Side-chain swaps in a nanobody against a bacterial mRNA interferase

The target was a bacterial mRNA interferase, a type of enzyme that cleaves messenger RNA.

Target sequence: MKRGEVWWVNFDPSIGGEIQKQRPAIIVSNDASNQYLNRLQVIPLTSRVDRVYPSEAVIRINRRQSKAMADQLTTVSKKRLVNRMGKLSGSDLAKVEHAIMIQLGLMEIPQ

The binder was a nanobody of 112 residues, numbered here sequentially along the chain rather than by an antibody scheme.

Starting nanobody: EVQLVESGGGLVQAGGSLRLSCVASGISLEDGGTAWYRQPPGNERDWVATIWESLIFDADSVKGRFTVSRDNAKNTLYLQMNSLEPEDTATYYCWDGLHQIWGQGTLVTVSS

The two are predicted to dock like this:
């Protein structure tokens, strides 16, 4: 389980506006943390790309576009990670990193 | 009964093609994220390709050679394998993420 890998993740049960169901998600926690802890941070994907907020990144998986929803950045138990589905390119991971900084207020929202 | 059944494996020469099928019964493959994995002899099971909604994911090792598709009317997942290499020799498994079930596998052997 390494930073930039895409995994099938079970987010259920969830509450309120939390991400629900099972879906692909990107591991974004650092690899020292990923190795040491029983939990890690992920960002879920969606196939909806018709509107992109500043805290979302458009990435390309197998010639198709997906959104990484940084507003759904969450800590999950490793037990929620079911199967590995791939790994992002360095450039796509950089777009996700940028969206995280915006979402967490560590960077100004582009105009 | 809920099950996934793979078929279409066999012996093929390098450069050849095979089409694998995975028929689901008792569940619908439609919205659950469905995938192919493979286990080479003496190695761990490794991810090959996935369909989730309109998205297709495939491993770099098979990109451009393998095509995953799904026929929802037949409740069947397919893997079209072209330009087969000896390194593609493995037991191929179908998996459904929503129900977390595996098929029994179909053996593909690619001779040089």
């Amino acid at each position: 389980m390494k930073r930039g890998e895409v995994w099938w993740v079970n987010f259920d049960p969830s509450i309120g506006g939390e991400i629900q169901k099972q879906r692909p998600a990107i591991i974004v926690s650092n690899d020292a943390s990923n190795q040491y802890l029983n939990r890690l941070q992920v960002i879920p994907l969606t196939s909806r790309v018709d509107r992109v907020y500043p805290s979302e990144a458009v990435i390309r998986i197998n010639r198709r576009q997906s959104k990484a929803m940084a507003d759904q950045l969450t800590t999950v138990s490793k037990k929620r990670l079911v199967n590995r589905m791939g790994k992002l390119s360095g450039s796509d991971l950089a777009k996700v990193e940028h969206a995280i900084m915006i979402q967490l207020g560590l960077m100004e929202i582009p105009q | 009964e809920v099950q996934l059944v793979e078929s279409g494996g066999g012996l093929v020469q390098a450069g050849g093609s095979l089409r694998l099928s995975c028929v689901a019964s008792g569940i619908s493959l439609e919205d659950g994220g469905t995938a192919w994995y493979r286990q080479p002899p003496g190695n761990e099971r490794d991810w090959v390709a996935t369909i989730w909604e309109s998205l297709i994911f495939d491993a770099d090792s098979v990109k451009g050679r393998f095509t995953v598709s799904r026929d929802n009317a037949k409740n069947t997942l397919y893997l079209q394998m072209n330009s087969l290499e000896p390194e593609d020799t493995a037991t191929y498994y179908c998996w459904d993420g929503l129900h977390q079930i595996w098929g029994q596998g179909t053996l593909v052997t690619v001779s040089s």

The site on the target was mostly strand, including Trp8, Gln22 to Pro24, Leu45, Thr46, Ile61, Arg64 to Ser66 and Val82 to Met85, with loop residues such as Ile19, Ser47 and Asn62. Nothing was tested at the bench: all structures and all changes in binding were computed. Each trial made one or more swaps in the incumbent, the best design up to that point, and was compared with it.

Trial 1. Ser54Asp + Trp95Tyr + Gly97Asn made the modelled interaction stronger. In CDR3, Gly97 had only grazed the target's Trp8 and Gln22, whereas Asn97 lay against Trp8, hydrogen-bonded to it and made a backbone hydrogen bond to Gln22. Tyr95 gave up the tryptophan's contacts with target Trp8, Val82 and Asn83. In CDR2, Asp54 kept the backbone hydrogen bond to target Arg64 and also rested against that residue. Nearby, binder Trp47 replaced Tyr37 in packing against Asn83 and left Gly86, while binder Gln100 left Val82. No swap could be credited alone, and all three were carried forward.

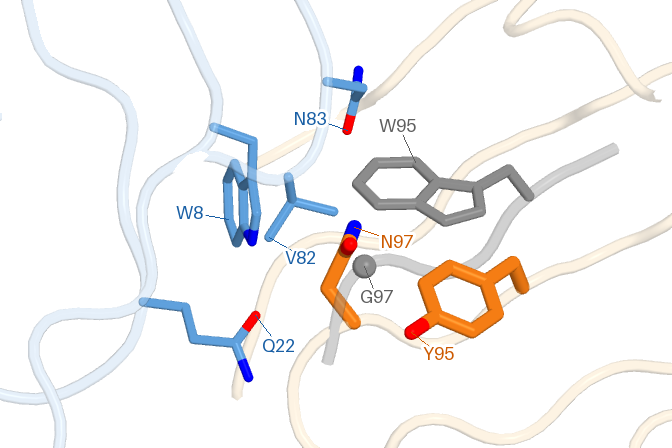
Gly97Asn and Trp95Tyr near target Trp8, Gln22, Val82 and Asn83, with old side chains gray, new ones orange and target residues blue. Here and below, any dashes link polar atoms that lie close in one sampled model; the discussion ignores those that don't recur across predictions.

Trial 2. With Leu55Tyr + Asp58Glu + Leu98Met, predicted affinity fell sharply, and the model could not place the nanobody reliably. Leu55 in CDR2 had sat against the target's Ser47 and Ser66, while Asp58 and Leu98 had been only lightly engaged. A tyrosine may have been too bulky for the leucine's space, but the swaps could not be separated. The incumbent stayed.

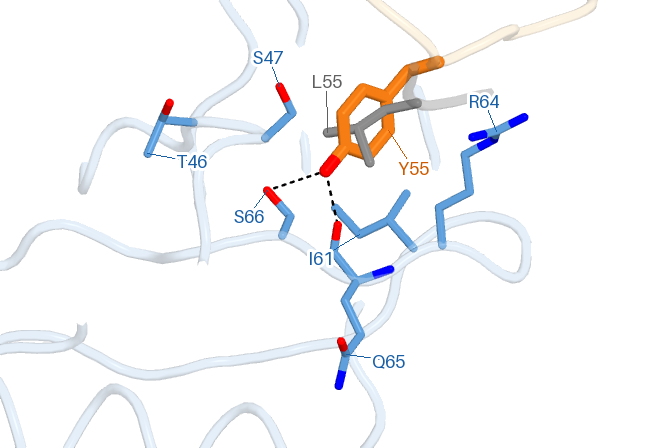
Leu55Tyr among target Thr46, Ser47, Ile61, Arg64, Gln65 and Ser66.

Trial 3. Glu53Tyr gave a poorer predicted binder and was dropped. The CDR2 glutamate had both touched the target's Ser47 and hydrogen-bonded to it; tyrosine kept only the touch. Binder Leu55 also left Ser47, and hydrogen bonds from binder Asp54 to Arg64 and binder Tyr37 to Asn83 disappeared. A carboxylate is a good acceptor for a serine hydroxyl, and that pairing probably helped seat the loop.

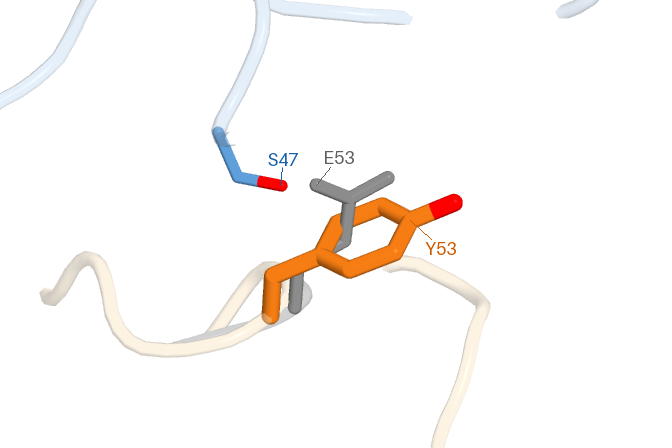
Glu53Tyr beside target Ser47.

Trial 4. Asn97Tyr raised predicted affinity. The tyrosine lost the asparagine's hydrogen bond to target Trp8 but still lay against that residue and kept the backbone bond to Gln22. It also reached the target's Val82 and Asn83, hydrogen-bonding to the latter. Position 97 thus covered the patch that Trp95 had occupied at the start, and a ring with a polar tip seemed to suit its mix of greasy and polar groups. This design became the incumbent.

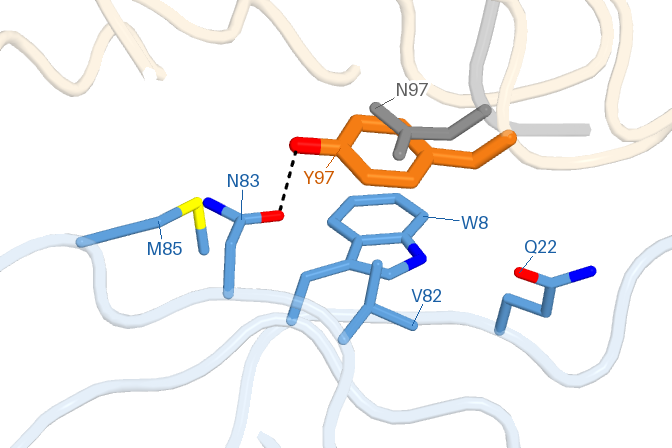
Asn97Tyr with target Trp8, Gln22, Val82, Asn83 and Met85.

Trial 5. After Gln100Leu, predicted binding was reduced. The CDR3 glutamine had merely brushed the target's Asn10, and leucine found no lasting partner. So small a change in contacts did not explain the result. Gln100 was retained.

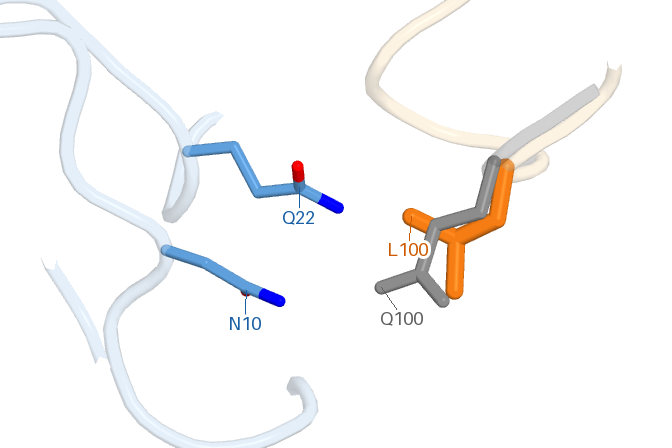
Gln100Leu near target Asn10 and Gln22.

Trial 6. Thr50Tyr + Glu53Gln + Tyr97Ser produced a far poorer predicted binder, with no dependable docking, and was discarded. Thr50 in CDR2 had nestled against the target's Trp8 and Met85, where a large ring might not fit. Glutamine removed the charge facing target Ser47, and serine was presumably too short to span Trp8, Val82 and Asn83. Any of these could have contributed.

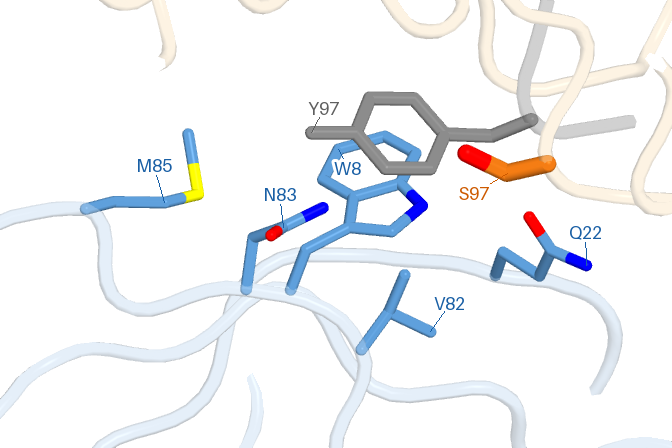
Tyr97Ser with target Trp8, Gln22, Val82, Asn83 and Met85.

Trial 7. Thr50Pro + Asp54Gln + Tyr97Leu made the modelled interaction much weaker and left the nanobody's position uncertain. Proline could have distorted the backbone facing target Trp8 and Met85. Glutamine could not form the salt bridge that Asp54 by then made with target Arg64, and leucine had no hydroxyl to offer Asn83. Their separate effects were unknown, and none was kept.

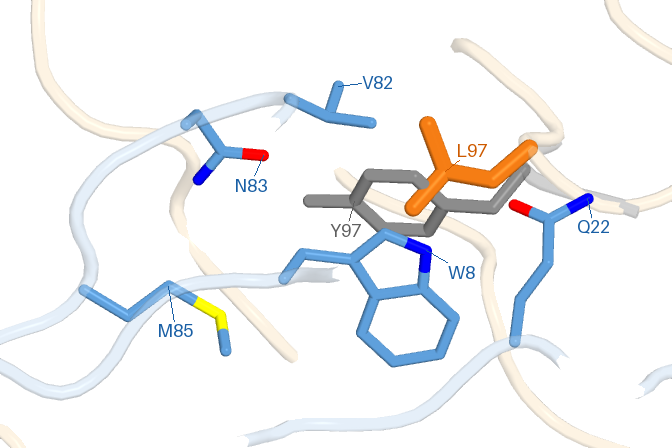
Tyr97Leu, overlaid on the incumbent's pose, with target Trp8, Gln22, Val82, Asn83 and Met85.

Trial 8. Asp58Gly lowered predicted affinity. In the incumbent, this CDR2 aspartate hydrogen-bonded to the target's Asn62. Glycine had no side chain to do so, and the backbone hydrogen bond from binder Ile56 to Asn62 went as well. Added flexibility may have loosened this stretch of the binder. Asp58 remained.

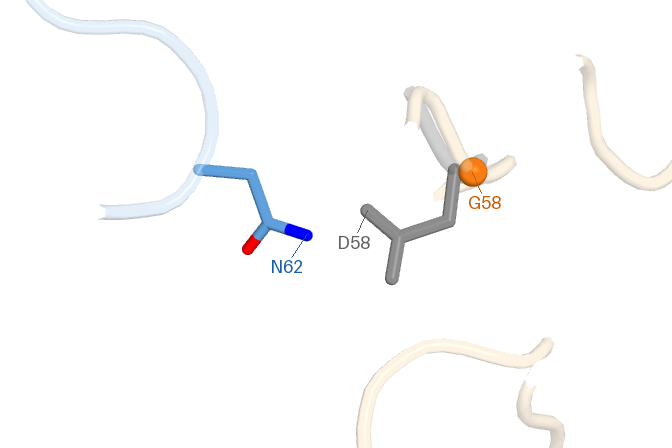
Asp58Gly beside target Asn62.

Trial 9. For Gly33Ala + Tyr97Gly + His99Arg, predicted binding was greatly reduced, and no trustworthy complex emerged. Gly33 in CDR1 had only skimmed target Trp8, as His99 in CDR3 had skimmed target Gly16 and Gly17. Removing the Tyr97 ring from Trp8, Val82 and Asn83 was the likeliest cause, though this trial alone could not show it. The incumbent held.

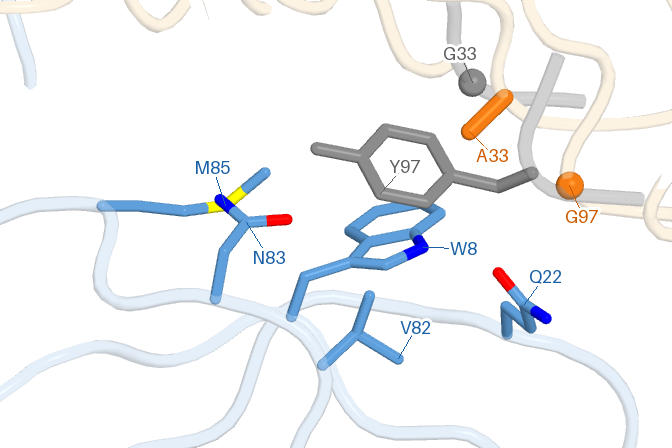
Tyr97Gly and Gly33Ala near target Trp8, Gln22, Val82, Asn83 and Met85.

Trial 10. Leu55Gln weakened the modelled interaction considerably. Glutamine stayed against the target's Ser47 and gained a hydrogen bond to the backbone of Gln65, but it left Ser66. Binder Asp54 lost its contact and salt bridge with target Arg64, and binder Trp52 came away from Leu45. The compact, nonpolar leucine probably helped hold CDR2 in place, and a new hydrogen bond did not make up for that. Leu55 was kept.

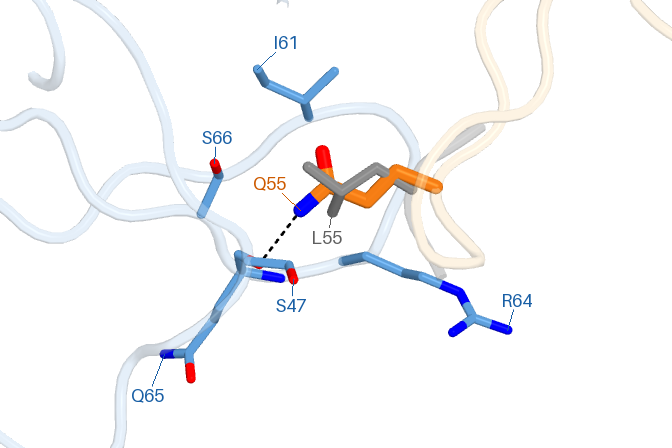
Leu55Gln among target Ser47, Ile61, Arg64, Gln65 and Ser66.

Trial 11. Tyr97Val + Leu98Phe + His99Tyr brought a steep fall in predicted affinity, and the binding mode could not be settled. Valine lacked the reach and hydroxyl that Tyr97 had brought to target Val82 and Asn83. The new rings replaced Leu98, which had rested on target Ile19, and the lightly engaged His99. The loss could not be assigned to one swap, and all were dropped.

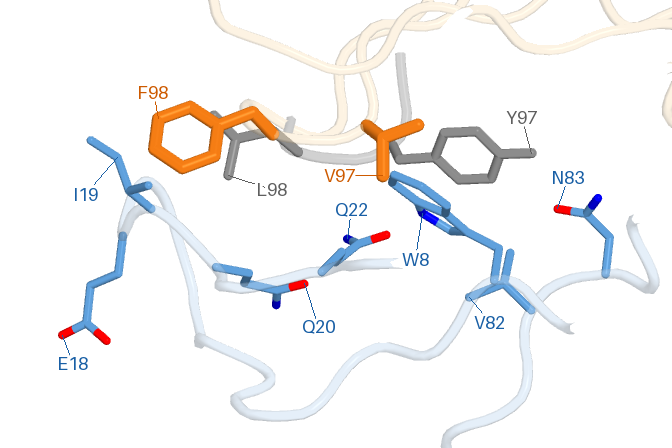
Tyr97Val and Leu98Phe with target Trp8, Glu18, Ile19, Gln20, Gln22, Val82 and Asn83.

Trial 12. Tyr97His was a poorer predicted binder than the incumbent. Histidine behaved much as asparagine had, touching and hydrogen-bonding to target Trp8 and keeping the backbone bond to Gln22. It no longer contacted Val82 or Asn83, which suggested that reaching them was part of tyrosine's advantage. Tyr97 stayed.

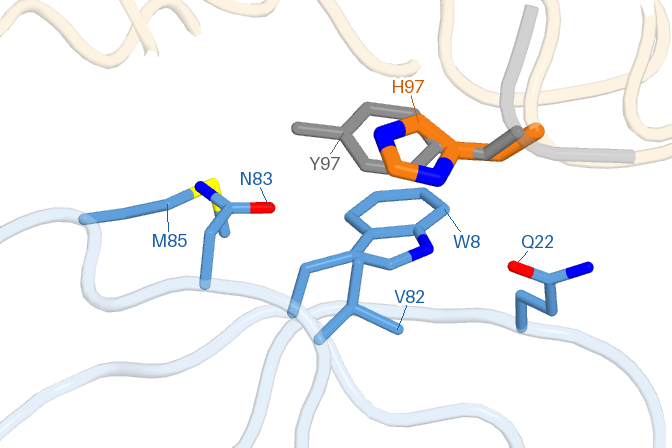
Tyr97His with target Trp8, Gln22, Val82, Asn83 and Met85.

Trial 13. With Tyr97Gly alone, the modelled interaction became far weaker, and the model found no convincing placement. Losing the side chain that covered target Trp8, Val82 and Asn83 was therefore enough to give a result like that of trial 9. The starting design had also carried Gly97, but there Trp95 covered the patch, which Tyr95 apparently could not do. The swap was rejected.

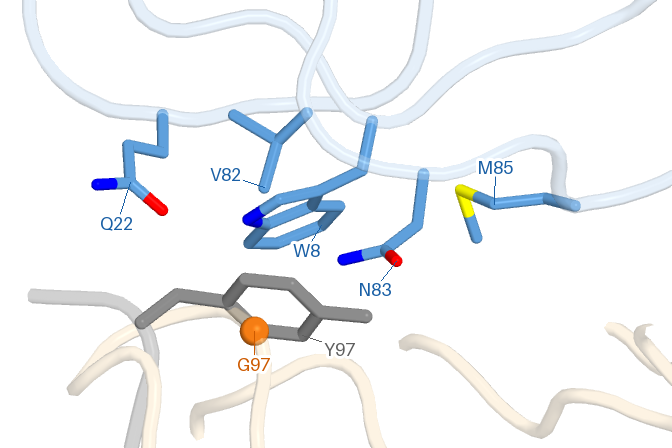
Tyr97Gly with target Trp8, Gln22, Val82, Asn83 and Met85.

Trial 14. Asp54Ser left predicted binding essentially unchanged. The restored serine made only glancing contact with the target's Ser47 and Arg64, and the salt bridge to Arg64 was gone. That charge pair evidently added little, perhaps because water competes well for charged groups at a surface. The incumbent kept Asp54.

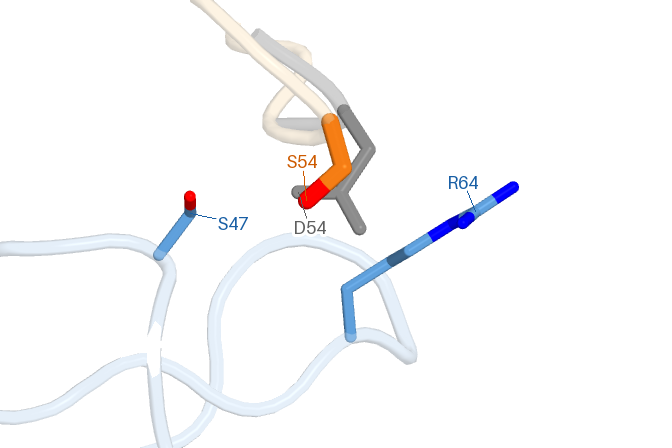
Asp54Ser near target Ser47 and Arg64.

Trial 15. Leu98Tyr made little difference to predicted affinity. The CDR3 side chain traded contact with the target's Ile19 for contact with its Lys21, and binder Asp58 lost its hydrogen bond to Asn62. This target loop seemed able to accommodate either side chain. Leu98 was retained.

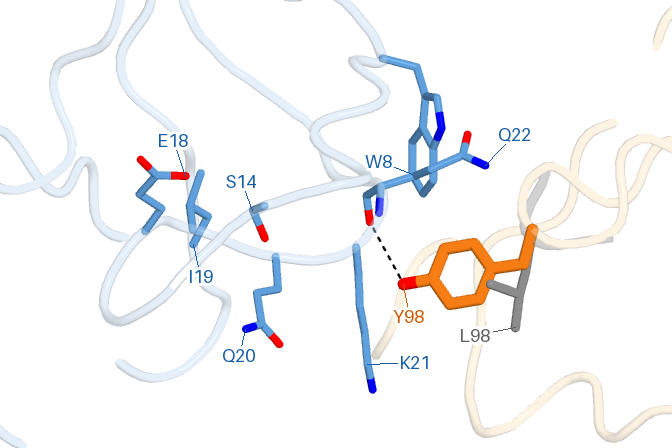
Leu98Tyr with target Trp8, Ser14, Glu18, Ile19, Gln20, Lys21 and Gln22.

Trial 16. Under Tyr97Trp, predicted binding was reduced. Tryptophan lay against the target's Trp8, Asn83 and Met85, but lost Val82 and the hydrogen bonds to Gln22 and Asn83. Binder Thr50 also left Trp8, and binder Trp52 left Leu45. The larger ring probably crowded its neighbours while lacking tyrosine's hydroxyl, and it was not adopted.

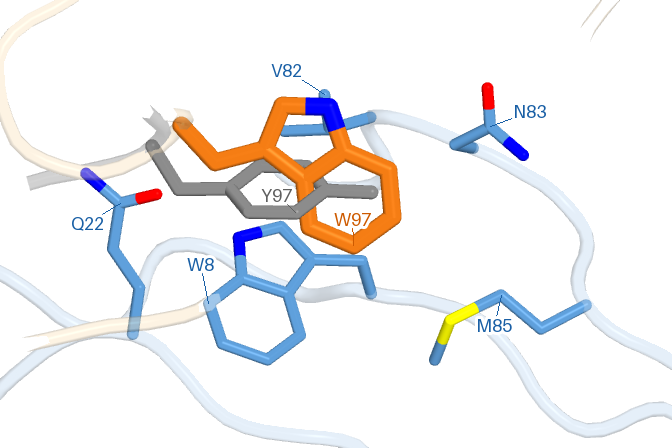
Tyr97Trp with target Trp8, Gln22, Val82, Asn83 and Met85.

The best design overall came from trial 4 and differed from the start by Ser54Asp + Trp95Tyr + Gly97Tyr. It was a far better predicted binder than the starting nanobody, with a confidently modelled interface.

Final nanobody: EVQLVESGGGLVQAGGSLRLSCVASGISLEDGGTAWYRQPPGNERDWVATIWEDLIFDADSVKGRFTVSRDNAKNTLYLQMNSLEPEDTATYYCYDYLHQIWGQGTLVTVSS

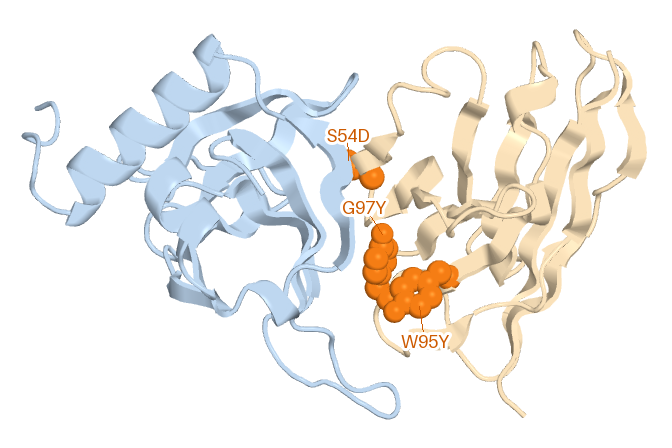
The whole final complex, with the target pale blue, the binder pale orange and the side chains that differ from the start as orange spheres.

The predictions favored, above all, a side chain covering the target's Trp8, Val82 and Asn83. Tyrosine at binder position 97 did this best, with hydrogen bonds to Asn83 and, through the backbone, to Gln22. Asparagine and histidine fell short, tryptophan fitted less well, and glycine was very costly once Trp95 was gone.

In CDR2, the predictions favored a hydrogen-bonding Glu53 at target Ser47, a nonpolar Leu55 against Ser47 and Ser66, and Asp58 beside Asn62. Binder Trp52 lay against target Trp8, Arg23, Pro24, Leu45 and Thr46, binder Phe57 against Pro24, Ile61 and Met85, and framework Tyr37 and Trp47 against Asn83, though none of these was varied. Thr50, at target Trp8 and Met85, was changed only in combinations, all of which fared badly. Position 54 accepted aspartate or serine, and position 98 leucine or tyrosine. Besides replacing Tyr97, the changes the predictions disfavored were tyrosine at 53, glutamine at 55, glycine at 58 and, for no clear structural reason, leucine at 100.